Redesigning an Antibody Fv Against the Exodeoxyribonuclease 7 Small Subunit

The starting design is an antibody Fv that sits over the N-terminal tail and neighboring helices of the exodeoxyribonuclease 7 small subunit from Clostridiaceae. All structures and binding outcomes here are computed predictions, not measurements.

Target: MNLKLQSNDSFEVAIKKLEEIVMLLDEGKLTLDETLTLYEEGIRIYRYCNRKLDNAEQKISLMMNENKVPFDFAESDDFKGE

Starting design: VH: QVQLQESGAEVMKPGASVKISCKATGYTFTDDDTEWVKQRPGHGLEWIGEIDPEDGNAYYNEKFKGKATFTADTSSNTAYMQLSSLTSEDSAVYYCARGYMAYDYWGQGTTLTVSS VL: DIELTQSPATLSVTPGDSVSLSCRASQSVINLLHWYQQKSHESPRLLIKYASTLESGIPSRFSGSGSGTDFTLSINSVETEDFGMYFCQQNYLGTQTFGGGTKLEIK

Computed backbone of the complex, before any changes:
């Protein structure tokens, strides 16, 4: 494995790469050029991971909408004796 | 007691295909990529590529695209490399290896000889 | 691709000598540089990971140093079991590559 984001990396693989990059940045022994290169790759991976999470959230919302019971039609506390 | 056991030596004719196996024991096969490495005398070690056994995604050194094809069978904890259209340039020892970044375990190597 | 250039190609030494093996990268690999030993008719064995971290089970006479482009494997007081080939490997960004190797042989 290397640190470069691949277009078909799973979320779990991408997170492992991001964690390694963060660890390298935190160690504080990098030149400016090395820091910028890793930071750019880290941002690329971070955005990728966020897209994966957003896509997962959208899938869950669609599944929930297909199975939702309309909450707006729930009984009101105003109604008595029914 | 991590172990990578490769299939035995092969003698093949030019133009044929071969499939080398790498059976993993002593670790969770899907936790690490399986790496493939070529070694020829005078050419040192060349990274061929890797496969993630969990999702089956393979990544190849550009030099070996079209030559090597990786697969993995999680039911048998075995990775495979197929080499196609063999030439004498493919005569080498082939290793599988595992590890996160550094390769901490290697197979014993599979010697491939391609001759007329 | 990142080229790794190992020097010298061959070191001839007497047991008890201390040696240093060089690996130079064509561009920075930070500390993503690993060292392997390969004895005749054996598979490679990991010695040093991340430039300087000694792998479990490797004798303390082995050490690694360097970062960026220049890396060194040091063996203090070479033992007869240490003769063989030594390779560096990088897996920073892009295609993983190995150095050409240094042969450590008995004088």

Binder residues are labeled HC (heavy chain) or LC (light chain) and numbered sequentially along each chain; unlabeled residues are the target's. HC Glu35, HC Glu50 and LC Asn91 hydrogen-bond to the backbone of Met1, while HC Tyr100 and HC Met101 lie against that residue. LC CDR3 follows the tail from Asn2 to Lys4, HC CDR2 reaches Asn8 and Asp9, and LC CDR1 meets the helix bearing Glu34 and Leu38.

Step 1 tries LC I30V, and predicted binding rises. In CDR1, isoleucine touches the target's Leu30, Glu34 and Leu38, whereas the shorter valine loses Leu38. The contacts do not explain the gain. This variant becomes the working design.

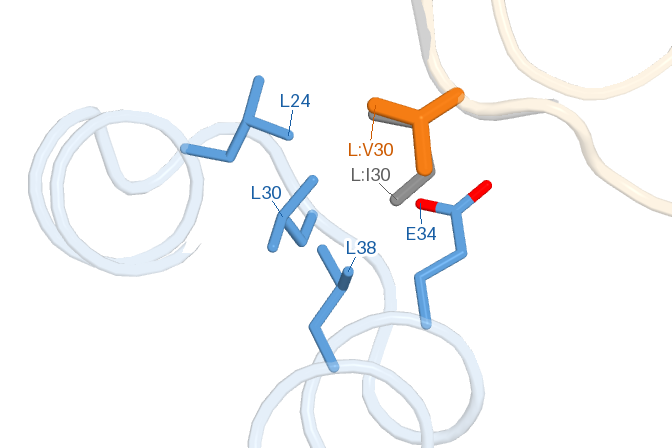
LC I30V near the target's Leu30, Glu34 and Leu38, with the old side chain gray, the new one orange and target residues blue. Dashes in these pictures mark polar contacts in a single prediction; only those that persist from model to model count as bonds in the text.

In step 2, HC D52Y strengthens the modelled association relative to the working design. The CDR2 aspartate only grazes Val13, but tyrosine rests against it, and a ring probably suits this nonpolar neighbor better than a charge. Hydrogen bonds also appear from HC Asp31 to Lys16 and from HC Asp55 to Ser10. The replacement is kept.

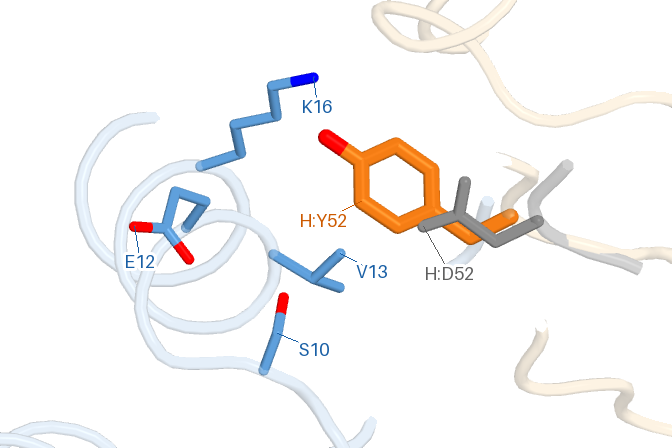
HC D52Y beside the target's Ser10, Val13 and Lys16.

With LC N91Q in step 3, predicted binding appears diminished. Both amides hydrogen-bond to the Met1 backbone, but the longer glutamine gives up contact with Asn2, which may loosen CDR3's fit to the tail in this setting. Asparagine stays.

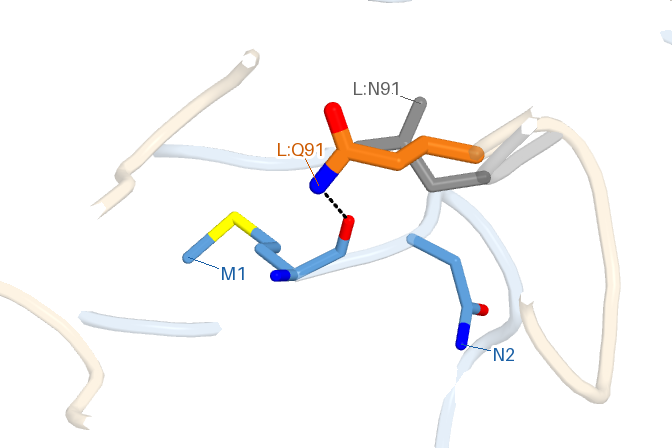
LC N91Q beside the target's Met1 and Asn2.

Step 4 assesses HC E50Y + LC N31D, and the binder is predicted to underperform the working design by far. Tyrosine touches Met1 but lacks glutamate's hydrogen bond to its backbone. In LC CDR1, aspartate puts a negative charge near Glu27, which the neutral asparagine only brushed. Either change could be costly, and neither is kept.

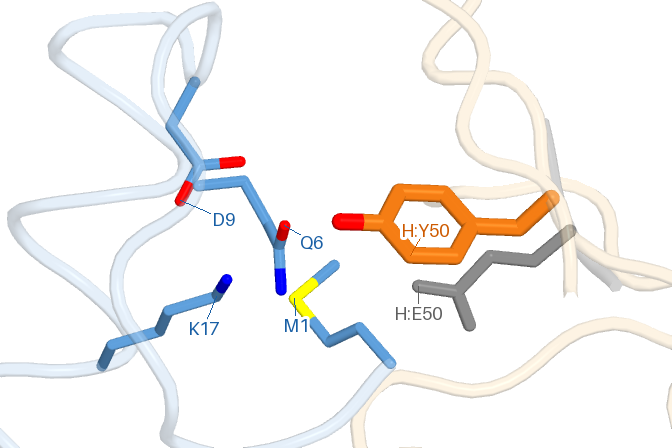
HC E50Y with the target's Met1, Gln6 and Asp9.

In step 5, the computed effect of HC Y100R + LC L32Y is strongly detrimental. The HC CDR3 tyrosine lies against Met1 and Lys16 and bonds to the Lys16 backbone; arginine finds no lasting partner, perhaps repelled by that lysine. The new LC CDR1 tyrosine keeps Leu3 and adds Leu24 and a hydrogen bond to Glu20, but LC Tyr50 loses its own hold on Glu20. The pair is dropped.

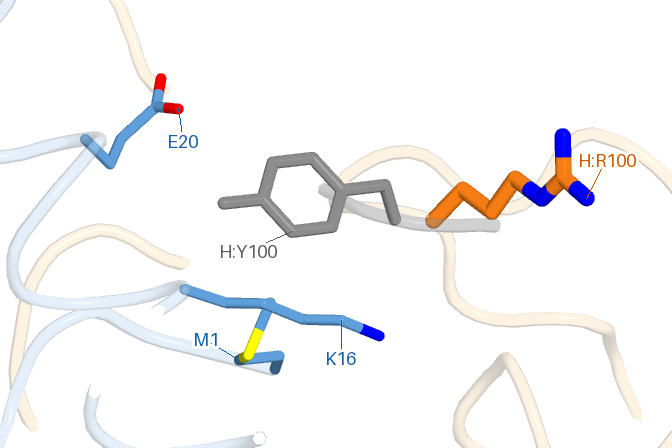
HC Y100R with the target's Met1, Lys16 and Glu20.

Step 6 tries LC Y50S, and binding drops in the model. This CDR2 tyrosine leans on Glu20 and hydrogen-bonds to it. Serine also has a hydroxyl but seems too short to deliver it to the helix, so tyrosine stays.

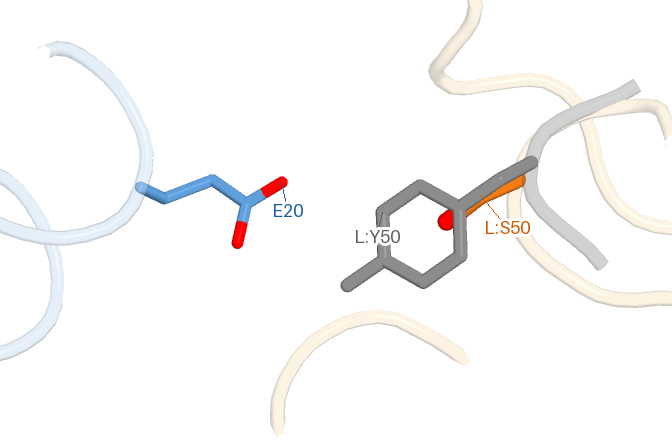
LC Y50S beside the target's Glu20.

Relative to the working design, HC Y100L + LC G94S in step 7 strengthens the predicted association. Leucine keeps contact with Lys16, plausibly along its nonpolar stem, and forms a main-chain hydrogen bond with Met1, whose backbone also gains HC Asp33 as a partner. Serine preserves glycine's backbone bond to Asn2. A better-held terminus may explain the gain, and both replacements go forward.

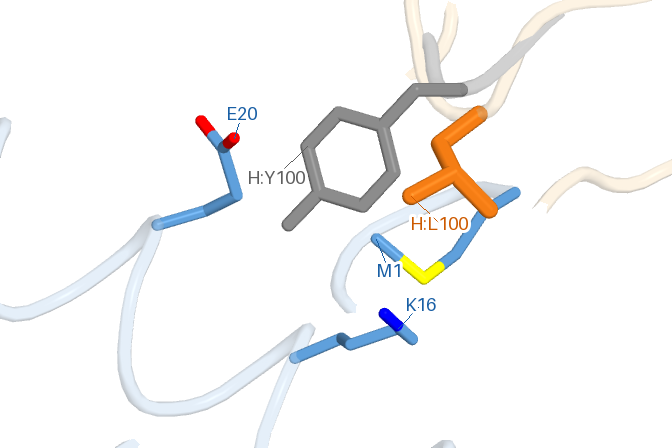
HC Y100L with the target's Met1, Lys16 and Glu20.

In the presence of LC N91Q + LC T95P, step 8, modelled binding appears enhanced. Glutamine again keeps Met1 and loses Asn2, but now its backbone pairs with that of Leu3. Proline gives up threonine's faint touch on Asn2, and elsewhere HC Glu54 gains a salt bridge to Lys16. Since glutamine alone was unfavorable, proline may help indirectly by shaping CDR3. Both are kept.

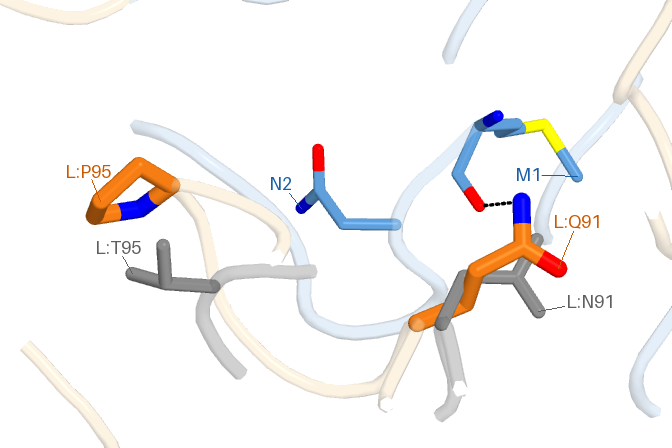
LC N91Q + LC T95P near the target's Met1 and Asn2.

Step 9 assesses LC Q91F + LC Y92F, and the binder falls far below the working design in the model. Phenylalanine cannot replace glutamine's side-chain hydrogen bond to Met1. At LC position 92, the backbone bond to Lys4 survives, but the one to Leu3 and the packing against Lys4 go. The Lys16 salt bridge also disappears. These losses may add up, and the pair is discarded.

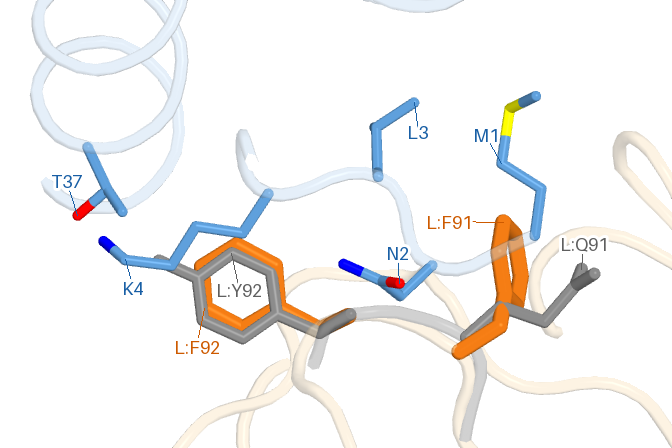
LC Q91F + LC Y92F along the target's Met1 to Lys4.

In step 10, the predicted effect of HC T30S + LC L32F + LC Y92F is highly unfavorable. Serine loses a marginal touch on Lys16. LC Phe32 extends leucine's contact with Leu3 to Leu24 and Leu38, while LC Phe92 again lacks the backbone bond to Leu3. HC Tyr52 also leaves Met1 and Lys16. Extra nonpolar contact apparently fails to offset the losses, and none of the replacements is kept.

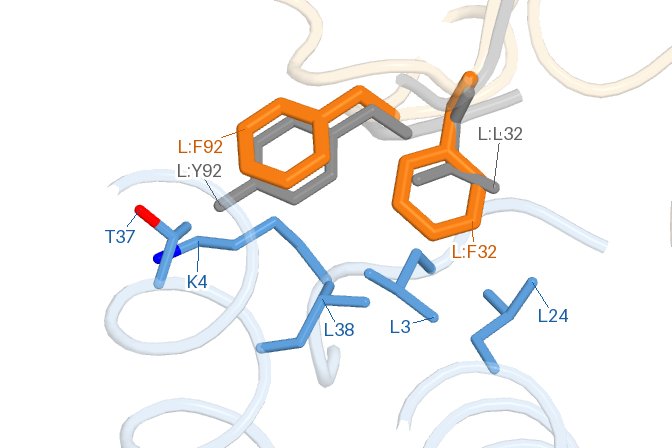
LC L32F + LC Y92F with the target's Leu3, Lys4, Leu24 and Leu38.

Step 11 tries LC N31D + LC Y92K, and predicted binding drops sharply. The model cannot place the binder reliably, so no new contacts can be read. Aspartate near Glu34 might be repelled, and a flexible lysine might poorly replace a ring lying against the positive Lys4. The working design stands.

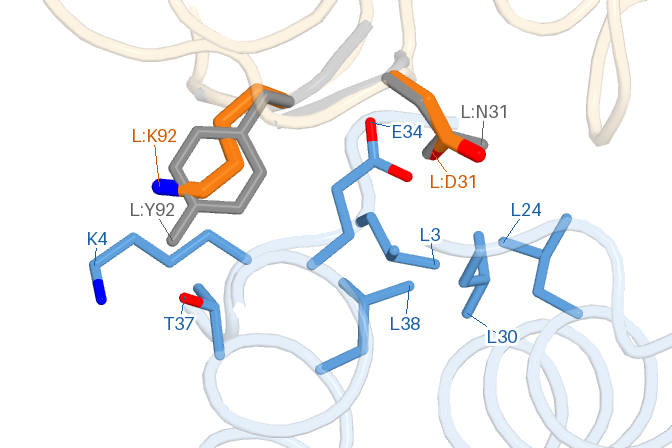
LC N31D + LC Y92K laid onto the earlier design's pose, near the target's Leu3, Lys4 and Glu34.

In step 12, LC Y92G greatly weakens the computed association relative to the working design. Again there is no trustworthy arrangement of the complex. Tyrosine bonds to Leu3 and Lys4 through its backbone, which glycine shares, so the side chain probably matters for covering Lys4 or steadying the loop. Tyrosine stays.

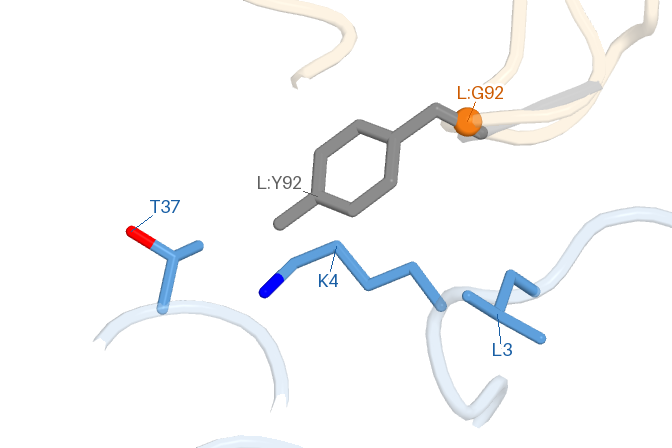
LC Y92G laid onto the earlier design's pose, near the target's Leu3, Lys4 and Thr37.

With HC E35K + LC N31W in step 13, predicted binding appears severely diminished. The binder's placement becomes uncertain. Lysine reverses a charge that holds the Met1 backbone, and tryptophan adds bulk where asparagine only skims the target's Leu30, Glu34 and Leu38. Either could be responsible, and both are dropped.

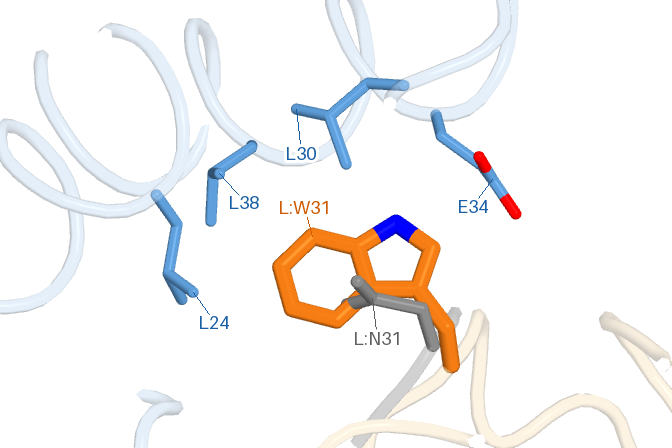
LC N31W near the target's Leu24, Leu30, Glu34 and Leu38.

Step 14 assesses HC L100G + HC M101I + LC L93F, and the binder is predicted to outperform the working design. Glycine gives up leucine's packing against Met1 and Lys16 but makes a main-chain bond with Met1, which HC Gly99 was by now supplying. Isoleucine meets Met1 and Glu20 where methionine reached Met23, and phenylalanine keeps leucine's contact with Lys4. HC CDR3 may now fit the terminus more closely, though no single replacement can be credited. All are carried forward.

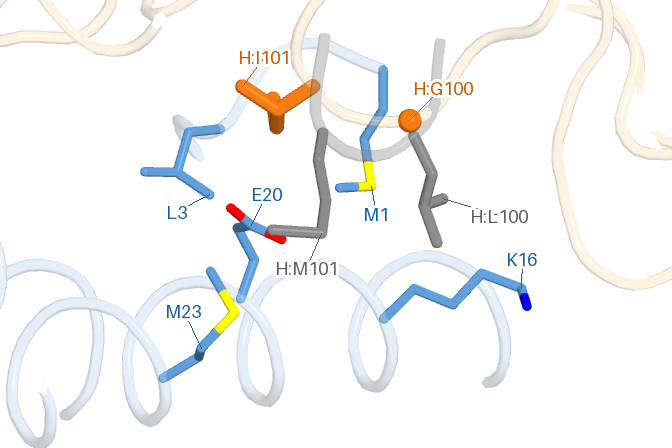
HC L100G + HC M101I with the target's Met1, Lys16, Glu20 and Met23.

In step 15, the modelled effect of LC T53S + LC Y92I is detrimental. Neither threonine nor serine in CDR2 engages the target steadily. Isoleucine touches Leu3 and Lys4 but loses tyrosine's backbone bonds to Asn2 and Leu3, a plausible but unisolated cause. Neither is kept.

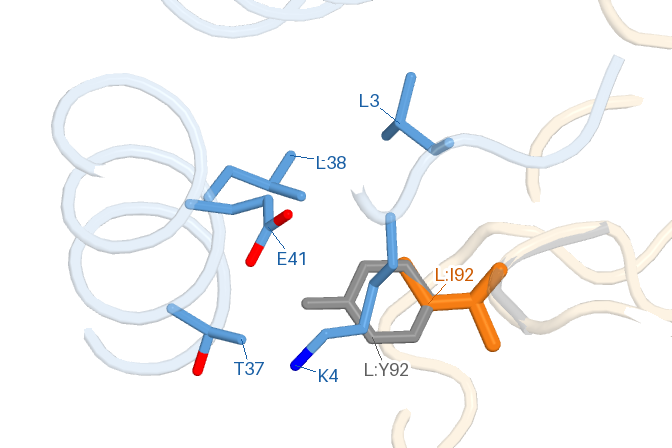
LC Y92I near the target's Leu3, Lys4 and Leu38.

Step 16 tries HC D55S + LC Y92V, and binding drops in the model. Serine removes a negative charge near Glu12 but also the hydrogen bond to Ser10. Valine keeps the backbone pairing with Leu3 and Lys4 while losing the Asn2 bond and the ring's cover of Lys4. The Lys16 salt bridge goes too, so the losses seem to outweigh any relief of repulsion. The working design is unchanged.

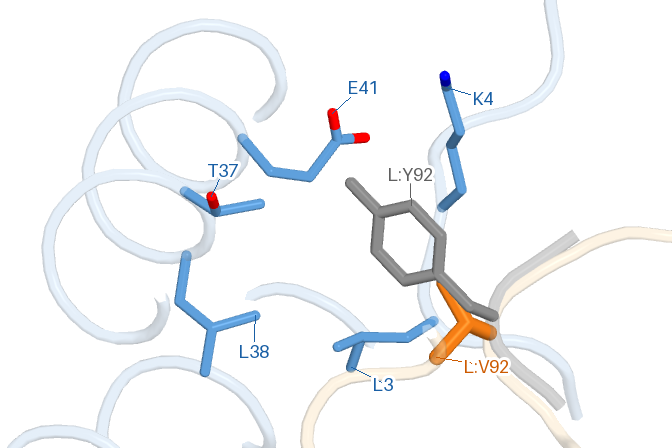
LC Y92V near the target's Leu3, Lys4 and Thr37.

Relative to the working design, LC Y92W in step 17 leaves the predicted association about the same. Tryptophan spreads across Leu3, Lys4, Thr37, Leu38 and Glu41 but forfeits the backbone bonds to Asn2 and Leu3. Broader contact may balance the lost bonds, and tyrosine is retained.

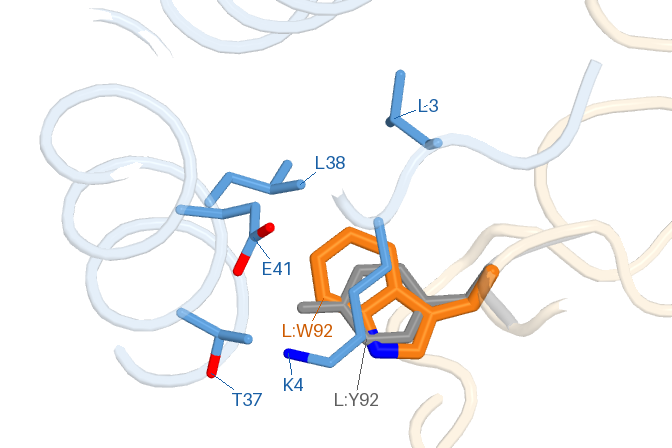
LC Y92W with the target's Leu3, Lys4, Thr37, Leu38 and Glu41.

In the presence of HC E50I, step 18, computed binding appears greatly diminished, and the model finds no dependable placement. Isoleucine's side chain cannot hydrogen-bond to the Met1 backbone. Made alone, this replacement suggests that the glutamate is an anchor, perhaps because its charge complements the target's free amino terminus. Glutamate stays.

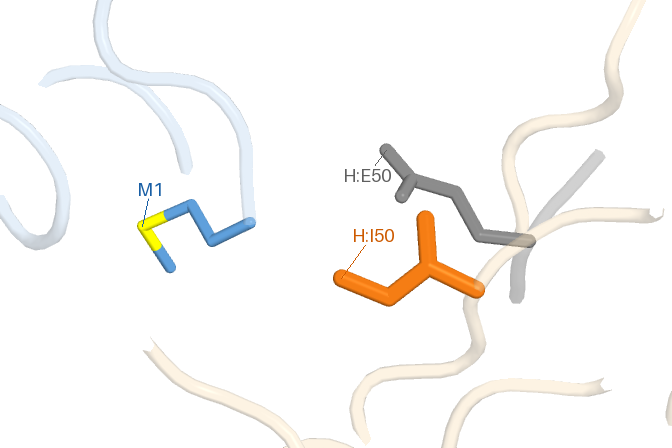
HC E50I beside the target's Met1.

The best design is the one from step 14, predicted to bind far better than the start, with a confidently modelled interface. It carries HC D52Y + Y100G + M101I and LC I30V + N91Q + L93F + G94S + T95P.

Final design: VH: QVQLQESGAEVMKPGASVKISCKATGYTFTDDDTEWVKQRPGHGLEWIGEIYPEDGNAYYNEKFKGKATFTADTSSNTAYMQLSSLTSEDSAVYYCARGGIAYDYWGQGTTLTVSS VL: DIELTQSPATLSVTPGDSVSLSCRASQSVVNLLHWYQQKSHESPRLLIKYASTLESGIPSRFSGSGSGTDFTLSINSVETEDFGMYFCQQQYFSPQTFGGGTKLEIK

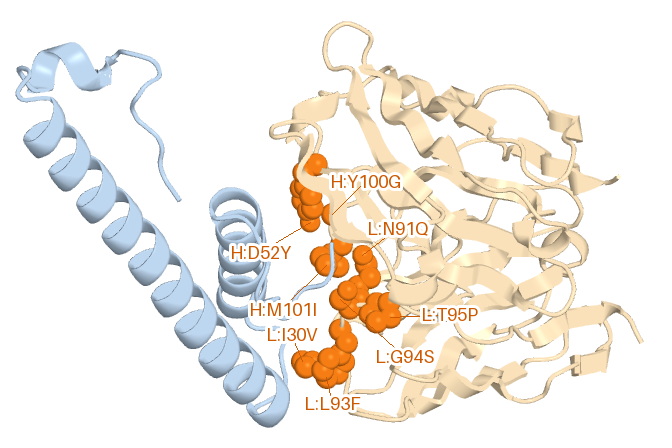
The whole final complex, with the target pale blue, the binder pale orange and side chains that differ from the start as orange spheres.

The predictions favor a binder that surrounds the Met1 backbone with polar partners: acids at HC positions 33, 35 and 50, an amide at LC 91, and the main chain of HC Gly100, with HC Ile101 as a nonpolar neighbor. LC Gln91 is favored together with LC Pro95, but not alone. Along the tail they favor backbone pairing by LC CDR3, with tyrosine or tryptophan at LC 92; phenylalanine there appears only in unfavorable combinations. On the helices they favor HC Tyr52 against Val13, LC Tyr50 reaching Glu20 and a compact valine at LC 30, with HC Glu54 pairing with Lys16.

The predictions argue against removing the acid at HC 50, shortening LC Tyr50 or stripping the side chain from LC 92. Less certainly, because these changes come only in combinations, they disfavor positive charge at HC 35 or 100, aspartate at LC 31 and aromatic bulk at LC 32 or 91.